Side-chain replacements in a minibinder against a bacterial DUF937 domain-containing protein

The target was a bacterial DUF937 domain-containing protein.

Target sequence: MGVLDGILGQLGGLFGGGAQQKNLVNSVLEMLNSPQAGGLAGIVKGFESGGLSKLVQSWVSTGKNLPATVQQIEQGFGVEKIKGLAQNLGLSPDVVKAKLAEVLPKLIDKLTPDGVVPKT

Starting binder sequence: HHHLSAEELGEEERRRRRENRRFVRDMAEIMEQKLREFARNRGNEEAERRIRRLIRIAFILAMILAENNPELQRMLRALEREVLRRLAQ

All structures and effects on binding were predicted by computer from a model's assessment of the interface, and none was measured.

The first step combined the binder replacements D26K and L61F, and it was predicted to destabilize the complex severely. In the starting design, D26 on helix 1 had formed a hydrogen bond with target Q21, while L61 on helix 2 had rested against target V25, V28 and V103. The variant could not be placed reliably on the target. Reversing the charge may have disrupted the polar contact, or the ring may have crowded the valines, but the two effects could not be separated. The starting sequence remained the working design.

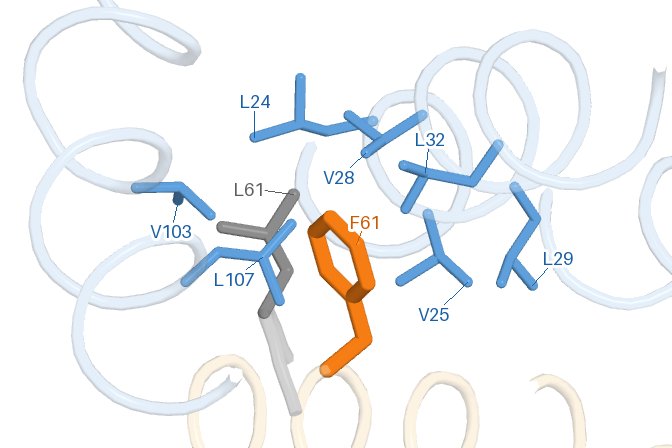
Binder L61F near target V25, V28 and V103, with the old side chain in gray, the new one in orange and target residues in blue. The close-ups each come from a single predicted structure, whose polar contacts are dashed; the discussion ignores those that don't recur across predictions.

R22Q, in binder helix 1, left the modelled interaction essentially unchanged. The arginine had no persistent contact with the target, and the glutamine only grazed target G17. The positive charge therefore seemed to matter little here, and the replacement was not retained.

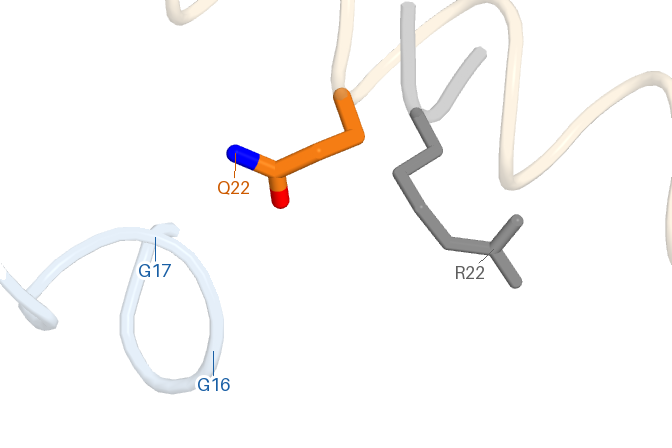
Binder R22Q beside target G16 and G17.

Together, R36T, I64Y and R81M were expected to reduce affinity sharply. Binder R36 and R81 had made no lasting contact with the target, whereas I64 on helix 2 had lain against target V103, K106, L107 and K110. No dependable binding arrangement emerged for the variant. Suspicion fell on position 64, although this step alone could not assign the loss, and all three replacements were discarded.

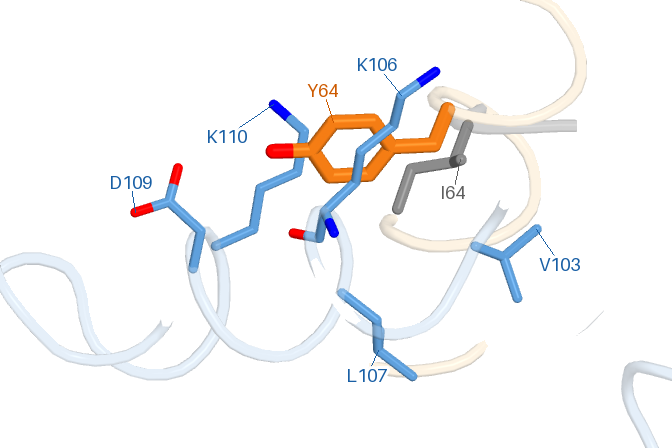
Binder I64Y near target V103, K106, L107 and K110, with the variant superimposed on the earlier design's pose.

With E82R in binder helix 3, the predicted stability of the complex stayed about the same. The glutamate had brushed target L4, and the arginine made no consistent contact. The binder shifted, bringing its F23 against target Q21 and its D26 and E29 against target K22, the latter through a salt bridge. Meanwhile, binder R21, R53 and L61 stopped packing against target L11, T120 and V103, respectively. These gains and losses may have offset each other, and the working design was kept.

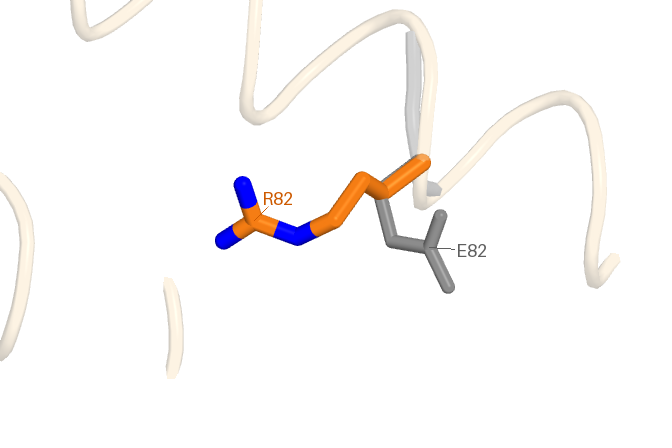
Binder E82R, with the old binder superimposed on the new pose and no target residue near enough to draw.

When I64Y was made alone, the modelled interaction became much weaker. The isoleucine's fit against target V103, L107 and the neighboring lysines gave way to a complex with no reliable arrangement. Tyrosine was thus sufficient to cause a loss like that of the earlier triple replacement, possibly because its long, rigid side chain did not fit a site suited to a compact aliphatic group. I64 was retained.

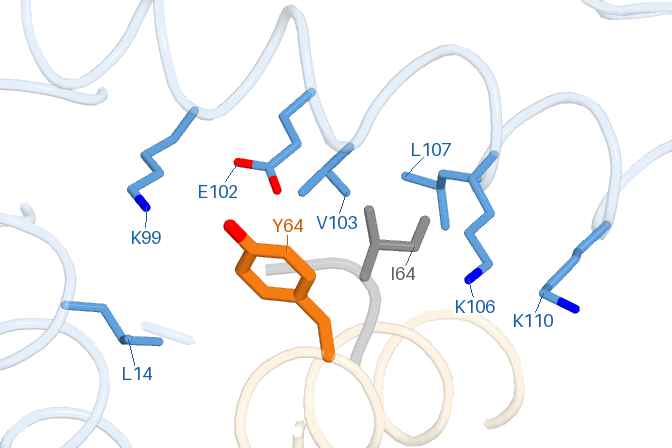
Binder I64Y among target residues including V103, K106, L107 and K110.

The combination of V24T, Q33R and A58G was predicted to stabilize the complex. On binder helix 1, position 24 had no regular target contact before or after, and the new R33 only skimmed target N26. On helix 2, A58 had packed against target L29, whereas G58 made only light contact with target V25 and L29. The binder moved, and its R21, R53 and L79 lost their packing against target L11, T120 and L4, respectively. Removing a methyl group may have let helix 2 settle differently, but the contacts did not explain the gain or single out one replacement. All three entered the working design.

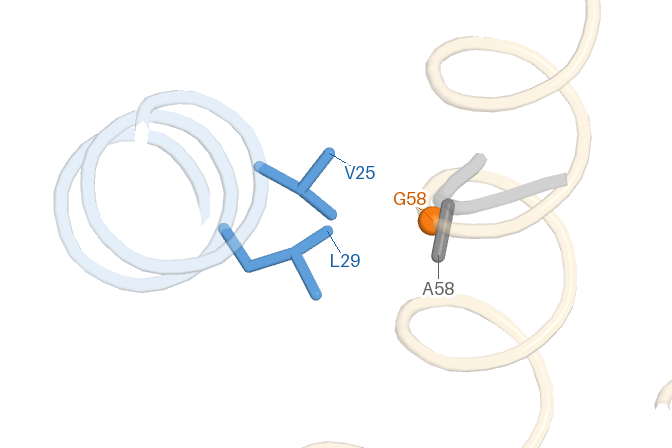
Binder A58G facing target V25 and L29.

A large drop in expected affinity followed I30R, I57D and L79V. Binder I30 had contacted target V25 and N26, I57 had sat against target L29, L32 and L111, and L79 had by then come to rest on target L11. The variant had no trustworthy placement. Two of the replacements put charges against largely nonpolar surface, where shedding water is costly, which offered a plausible cause without identifying a single culprit. The set was dropped.

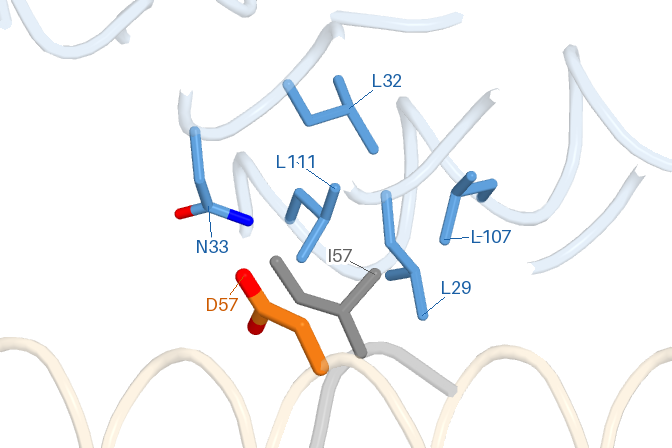
Binder I57D near target L29, L32 and L111.

The modelled interaction got weaker with R25S and R36E, both in binder helix 1. The arginines had only glancing contacts, R25 with target Q21 and R36 with target F15, and neither new residue engaged the target consistently. The binder shifted and gained a salt bridge from its E29 to target K22. These small contact changes did not clearly account for the loss, and both arginines were kept.

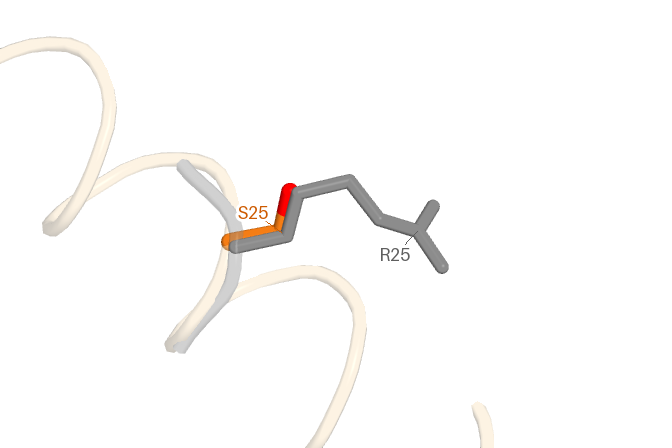
Binder R25S, with the old binder overlaid on the new pose and no target residue within drawing range.

I64A was predicted to destabilize the complex. The alanine still reached target V103 but gave up the isoleucine's contacts with target K106, L107 and K110. As the binder shifted, its I57 and I60 came against target L107, and its R53 against target P118. This repacking apparently did not make up for the lost nonpolar surface. Taken with the tyrosine result, it suggested that the site needed filling but had limited room, and I64 stayed.

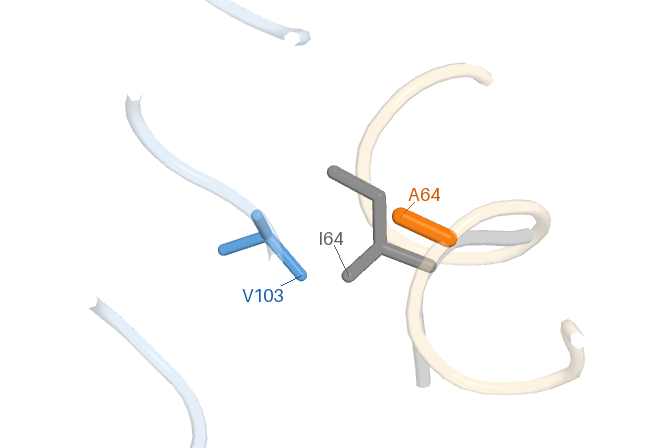
Binder I64A and target V103, with the old binder overlaid on the new pose.

Pairing L54F with E67Y made the modelled interaction far weaker. Binder L54 on helix 2 had packed against target N33, and E67, in the loop after that helix, had formed a salt bridge with target K106. The position of the variant on the target was uncertain. Tyrosine could not supply the negative charge, and phenylalanine may have been too bulky at position 54, so either could have contributed. Neither was carried forward.

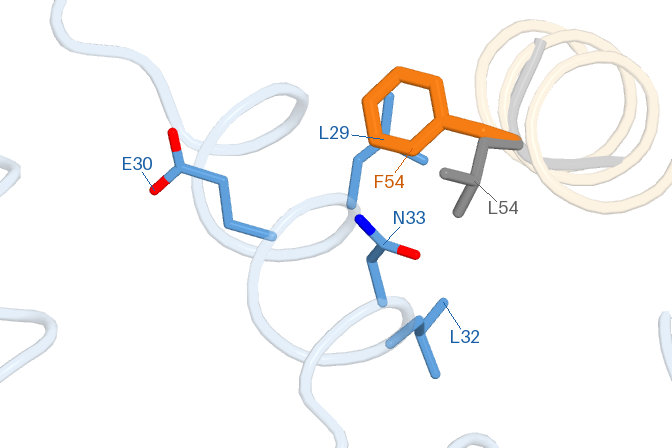
Binder L54F near target L29, L32 and N33, with the variant superimposed on the earlier design's pose.

I57A and E82Q together were expected to enhance affinity. Binder I57 had touched target L29, L32 and L111, of which the alanine kept only L111. Binder E82 had rested on target L8, while the glutamine had no stable contact. The pose changed so that binder L54 reached target L32 and binder I60 reached target L107, although I64 lost contact with target K110. A smaller, still nonpolar residue at position 57 may have allowed its neighbors to seat more closely, but neither replacement was tested alone. Both joined the working design.

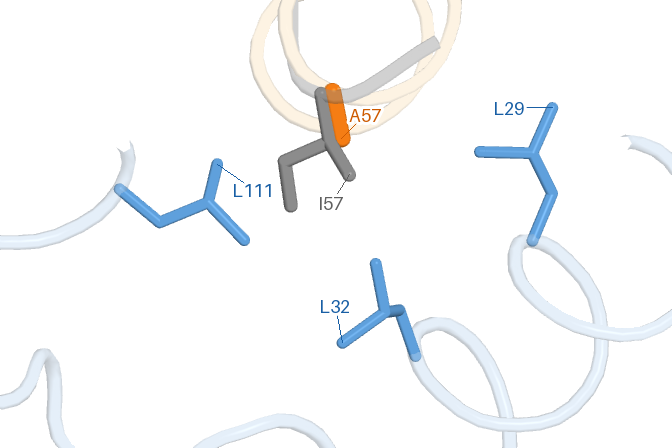
Binder I57A near target L29, L32 and L111, with the old binder superimposed on the new pose.

R50Q, L65I and E67D lowered the predicted stability of the complex. On binder helix 2, Q50 preserved the arginine's hydrogen bond to target N33 and added one to the backbone of target L32, while position 65 exchanged its packing on target L24 for contact with target Q21. In the loop, D67 lost the salt bridge to target K106, probably because aspartate is one methylene shorter than glutamate. Either that loss or the altered packing could have outweighed the new hydrogen bond, and the working design was unchanged.

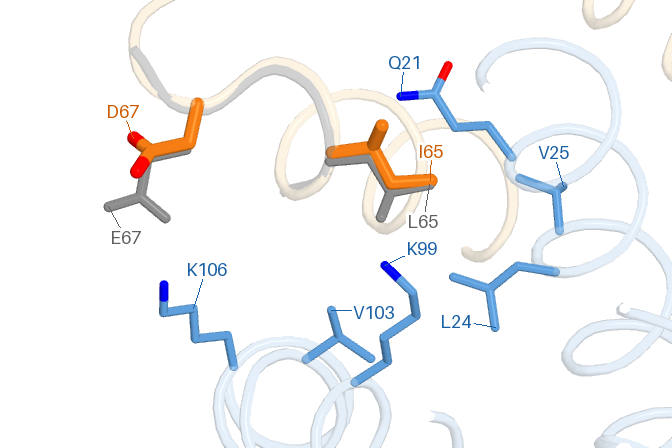
Binder L65I and E67D near target Q21, L24 and K106.

On its own, E67L was expected to reduce affinity. The leucine made only marginal contact with target K106, where the glutamate had formed a salt bridge. Binder E29 paired with target K22 in this variant, but evidently did not compensate. Along with the tyrosine and aspartate variants, this suggested that position 67 needed both a negative charge and enough reach, so E67 was preserved.

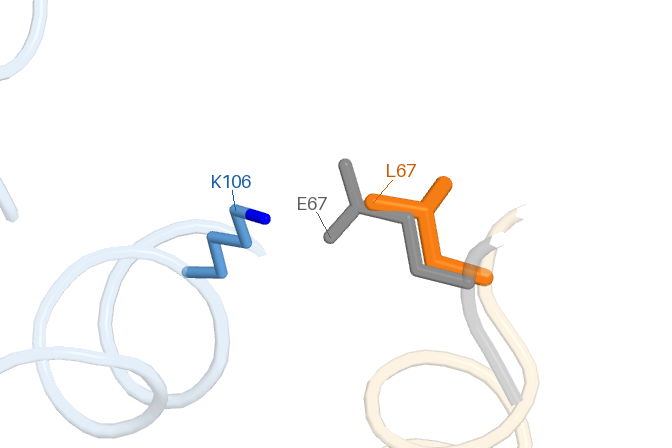
Binder E67L beside target K106.

R16Q and E71A had no appreciable effect on the modelled interaction. These positions, in binder helices 1 and 3, made no sustained target contact before or after replacement. Their charges appeared to contribute little to the interface, and the pair was not adopted.

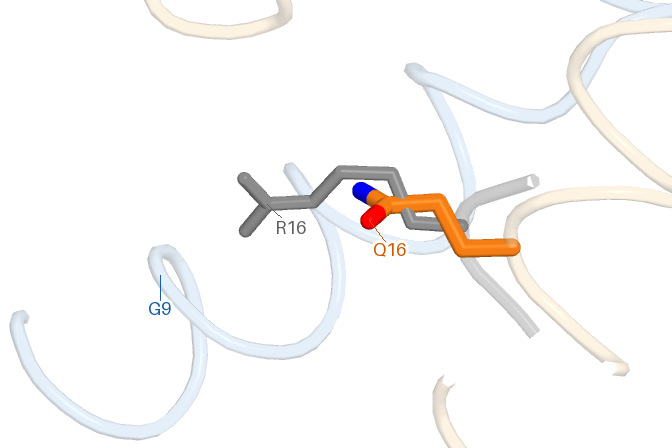
Binder R16Q and target G9.

Combining E19Q, I64W and L65F was predicted to destabilize the complex greatly. Binder position 19 remained out of contact. Where I64 had packed on target V103, K106 and L107, W64 lay against target K99, E102 and V103 and formed a hydrogen bond with E102. Binder F65 extended the leucine's contact with target L24 to Q21 and V25. The binder shifted, and its E67 lost the salt bridge to target K106. The rings may have gained their contacts by displacing the end of helix 2, and the variant was set aside.

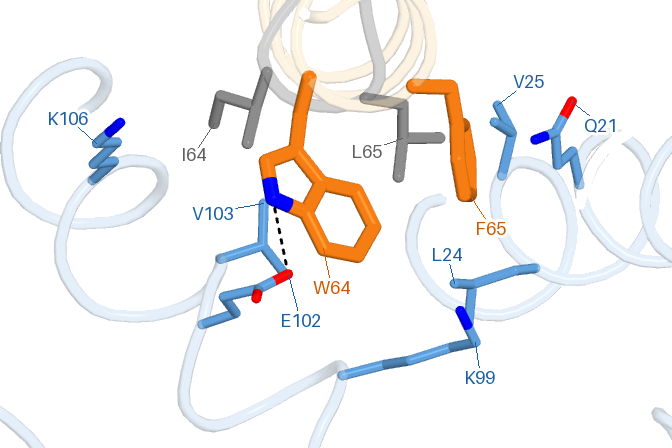
Binder I64W and L65F near target Q21, L24, V25, K99, E102, V103 and K106.

Expected affinity also fell steeply with I64F alone. The phenylalanine kept contact with target V103 and K106, but left target L107 and extended toward K99 and E102. The salt bridge between binder E67 and target K106 again disappeared. Since phenylalanine lacks a hydroxyl, the results for all three aromatic residues pointed to size and shape rather than polarity as the likely problem. The working design kept I64.

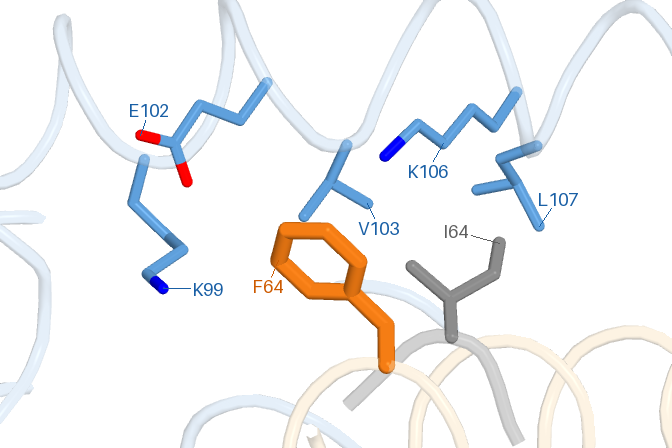
Binder I64F among target K99, E102, V103, K106 and L107.

After I60V, in binder helix 2, the modelled interaction was about as strong as before. The valine maintained the isoleucine's packing on target L107 and K110 and also reached L111. Elsewhere, binder I64 regained target K110, and binder E29 formed a salt bridge with target K22. The added contacts brought no clear benefit, but the position appeared to accept either branched side chain. I60 was left in place.

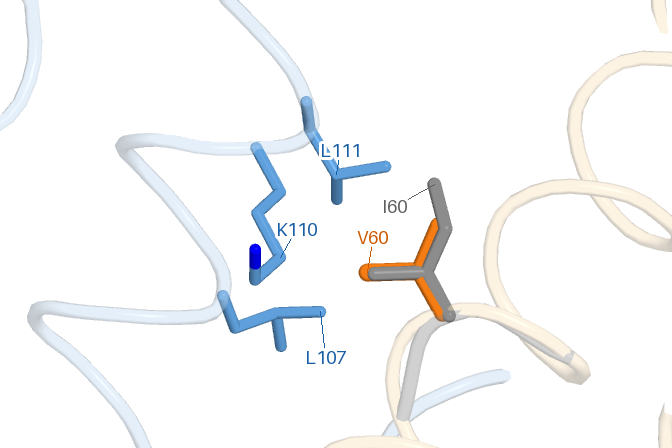
Binder I60V near target L107, K110 and L111, with the old binder overlaid on the new pose.

The same replacement one helical turn later, I64V, weakened the modelled interaction. The valine touched target K106 and K110 but no longer packed against target V103 or L107, and a salt bridge from binder E29 to target K22 did not rescue it. Isoleucine's extra carbon seemed necessary to span these nonpolar residues, consistent with the loss seen for alanine. The replacement was not kept.

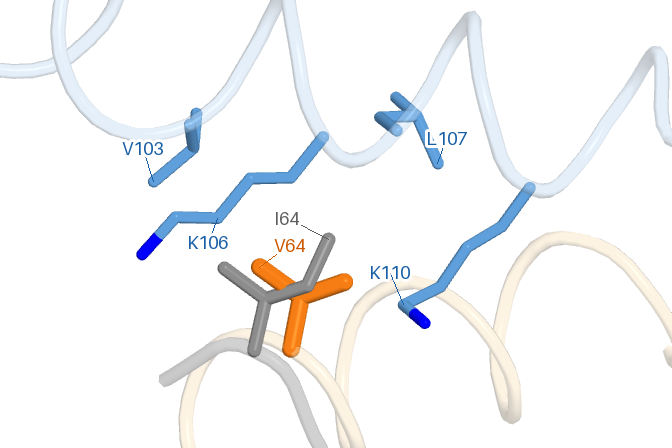
Binder I64V near target V103, K106, L107 and K110.

R53F, in binder helix 2, was predicted to stabilize the complex. The arginine had packed against target P118 and formed a hydrogen bond with target T120. The phenylalanine gave up that bond but contacted both residues, as well as target L32, L40 and L111. Its ring appeared to cover a nonpolar patch that the charged side chain had left unused. As the only change in this step, it could be credited with the gain, and it entered the working design.

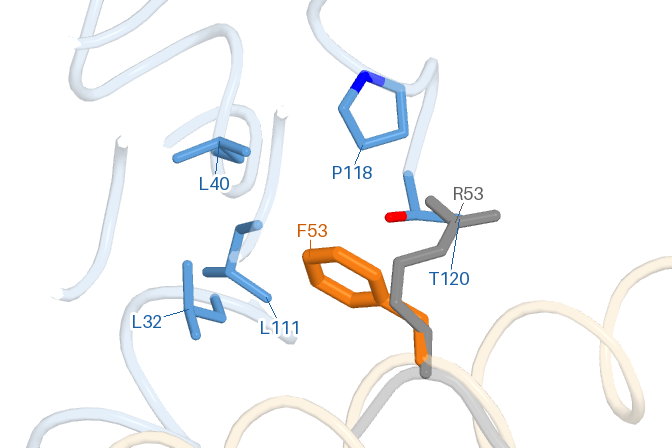
Binder R53F among target L32, L40, L111, P118 and T120.

This variant was the best design overall. It carried V24T, Q33R, R53F, I57A, A58G and E82Q, had a confidently predicted interface, and was expected to have much higher affinity than the starting binder.

Final binder sequence: HHHLSAEELGEEERRRRRENRRFTRDMAEIMERKLREFARNRGNEEAERRIRFLIRAGFILAMILAENNPELQRMLRALERQVLRRLAQ

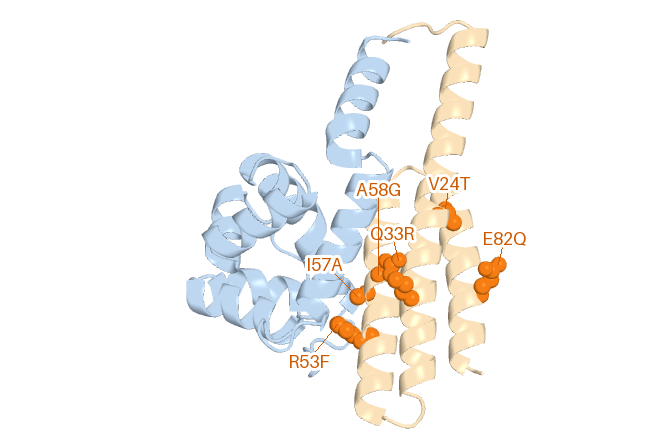
The final complex, with the target in pale blue, the binder in pale orange and side chains that differ from the start shown as orange spheres.

Overall, the predictions favored a largely nonpolar face on binder helix 2, with side-chain size matched to each site. An aromatic ring suited position 53, against target L32, L40, L111, P118 and T120. Position 64, against target V103, K106 and L107, favored isoleucine over every smaller or aromatic residue tried, whereas position 60 accepted isoleucine or valine. Binder L54, L61 and L65 continued this face across target L32, V28 and L24, and were replaced only in combinations that fared worse. Small residues at positions 57 and 58 were part of favorable combinations, although their individual contributions remained unresolved.

Around this core, binder F23, M27 and I30 covered target V25, and R50 and R56 formed hydrogen bonds with target N33 and the backbone of target K110. The predictions favored glutamate at position 67 to reach target K106, while the salt bridge from binder E29 to target K22 also appeared in variants that were no better or were worse. They argued against aromatic or undersized residues at position 64, against removing or shortening the acidic side chain at position 67 and, less directly, against charges at the packing positions 30 and 57.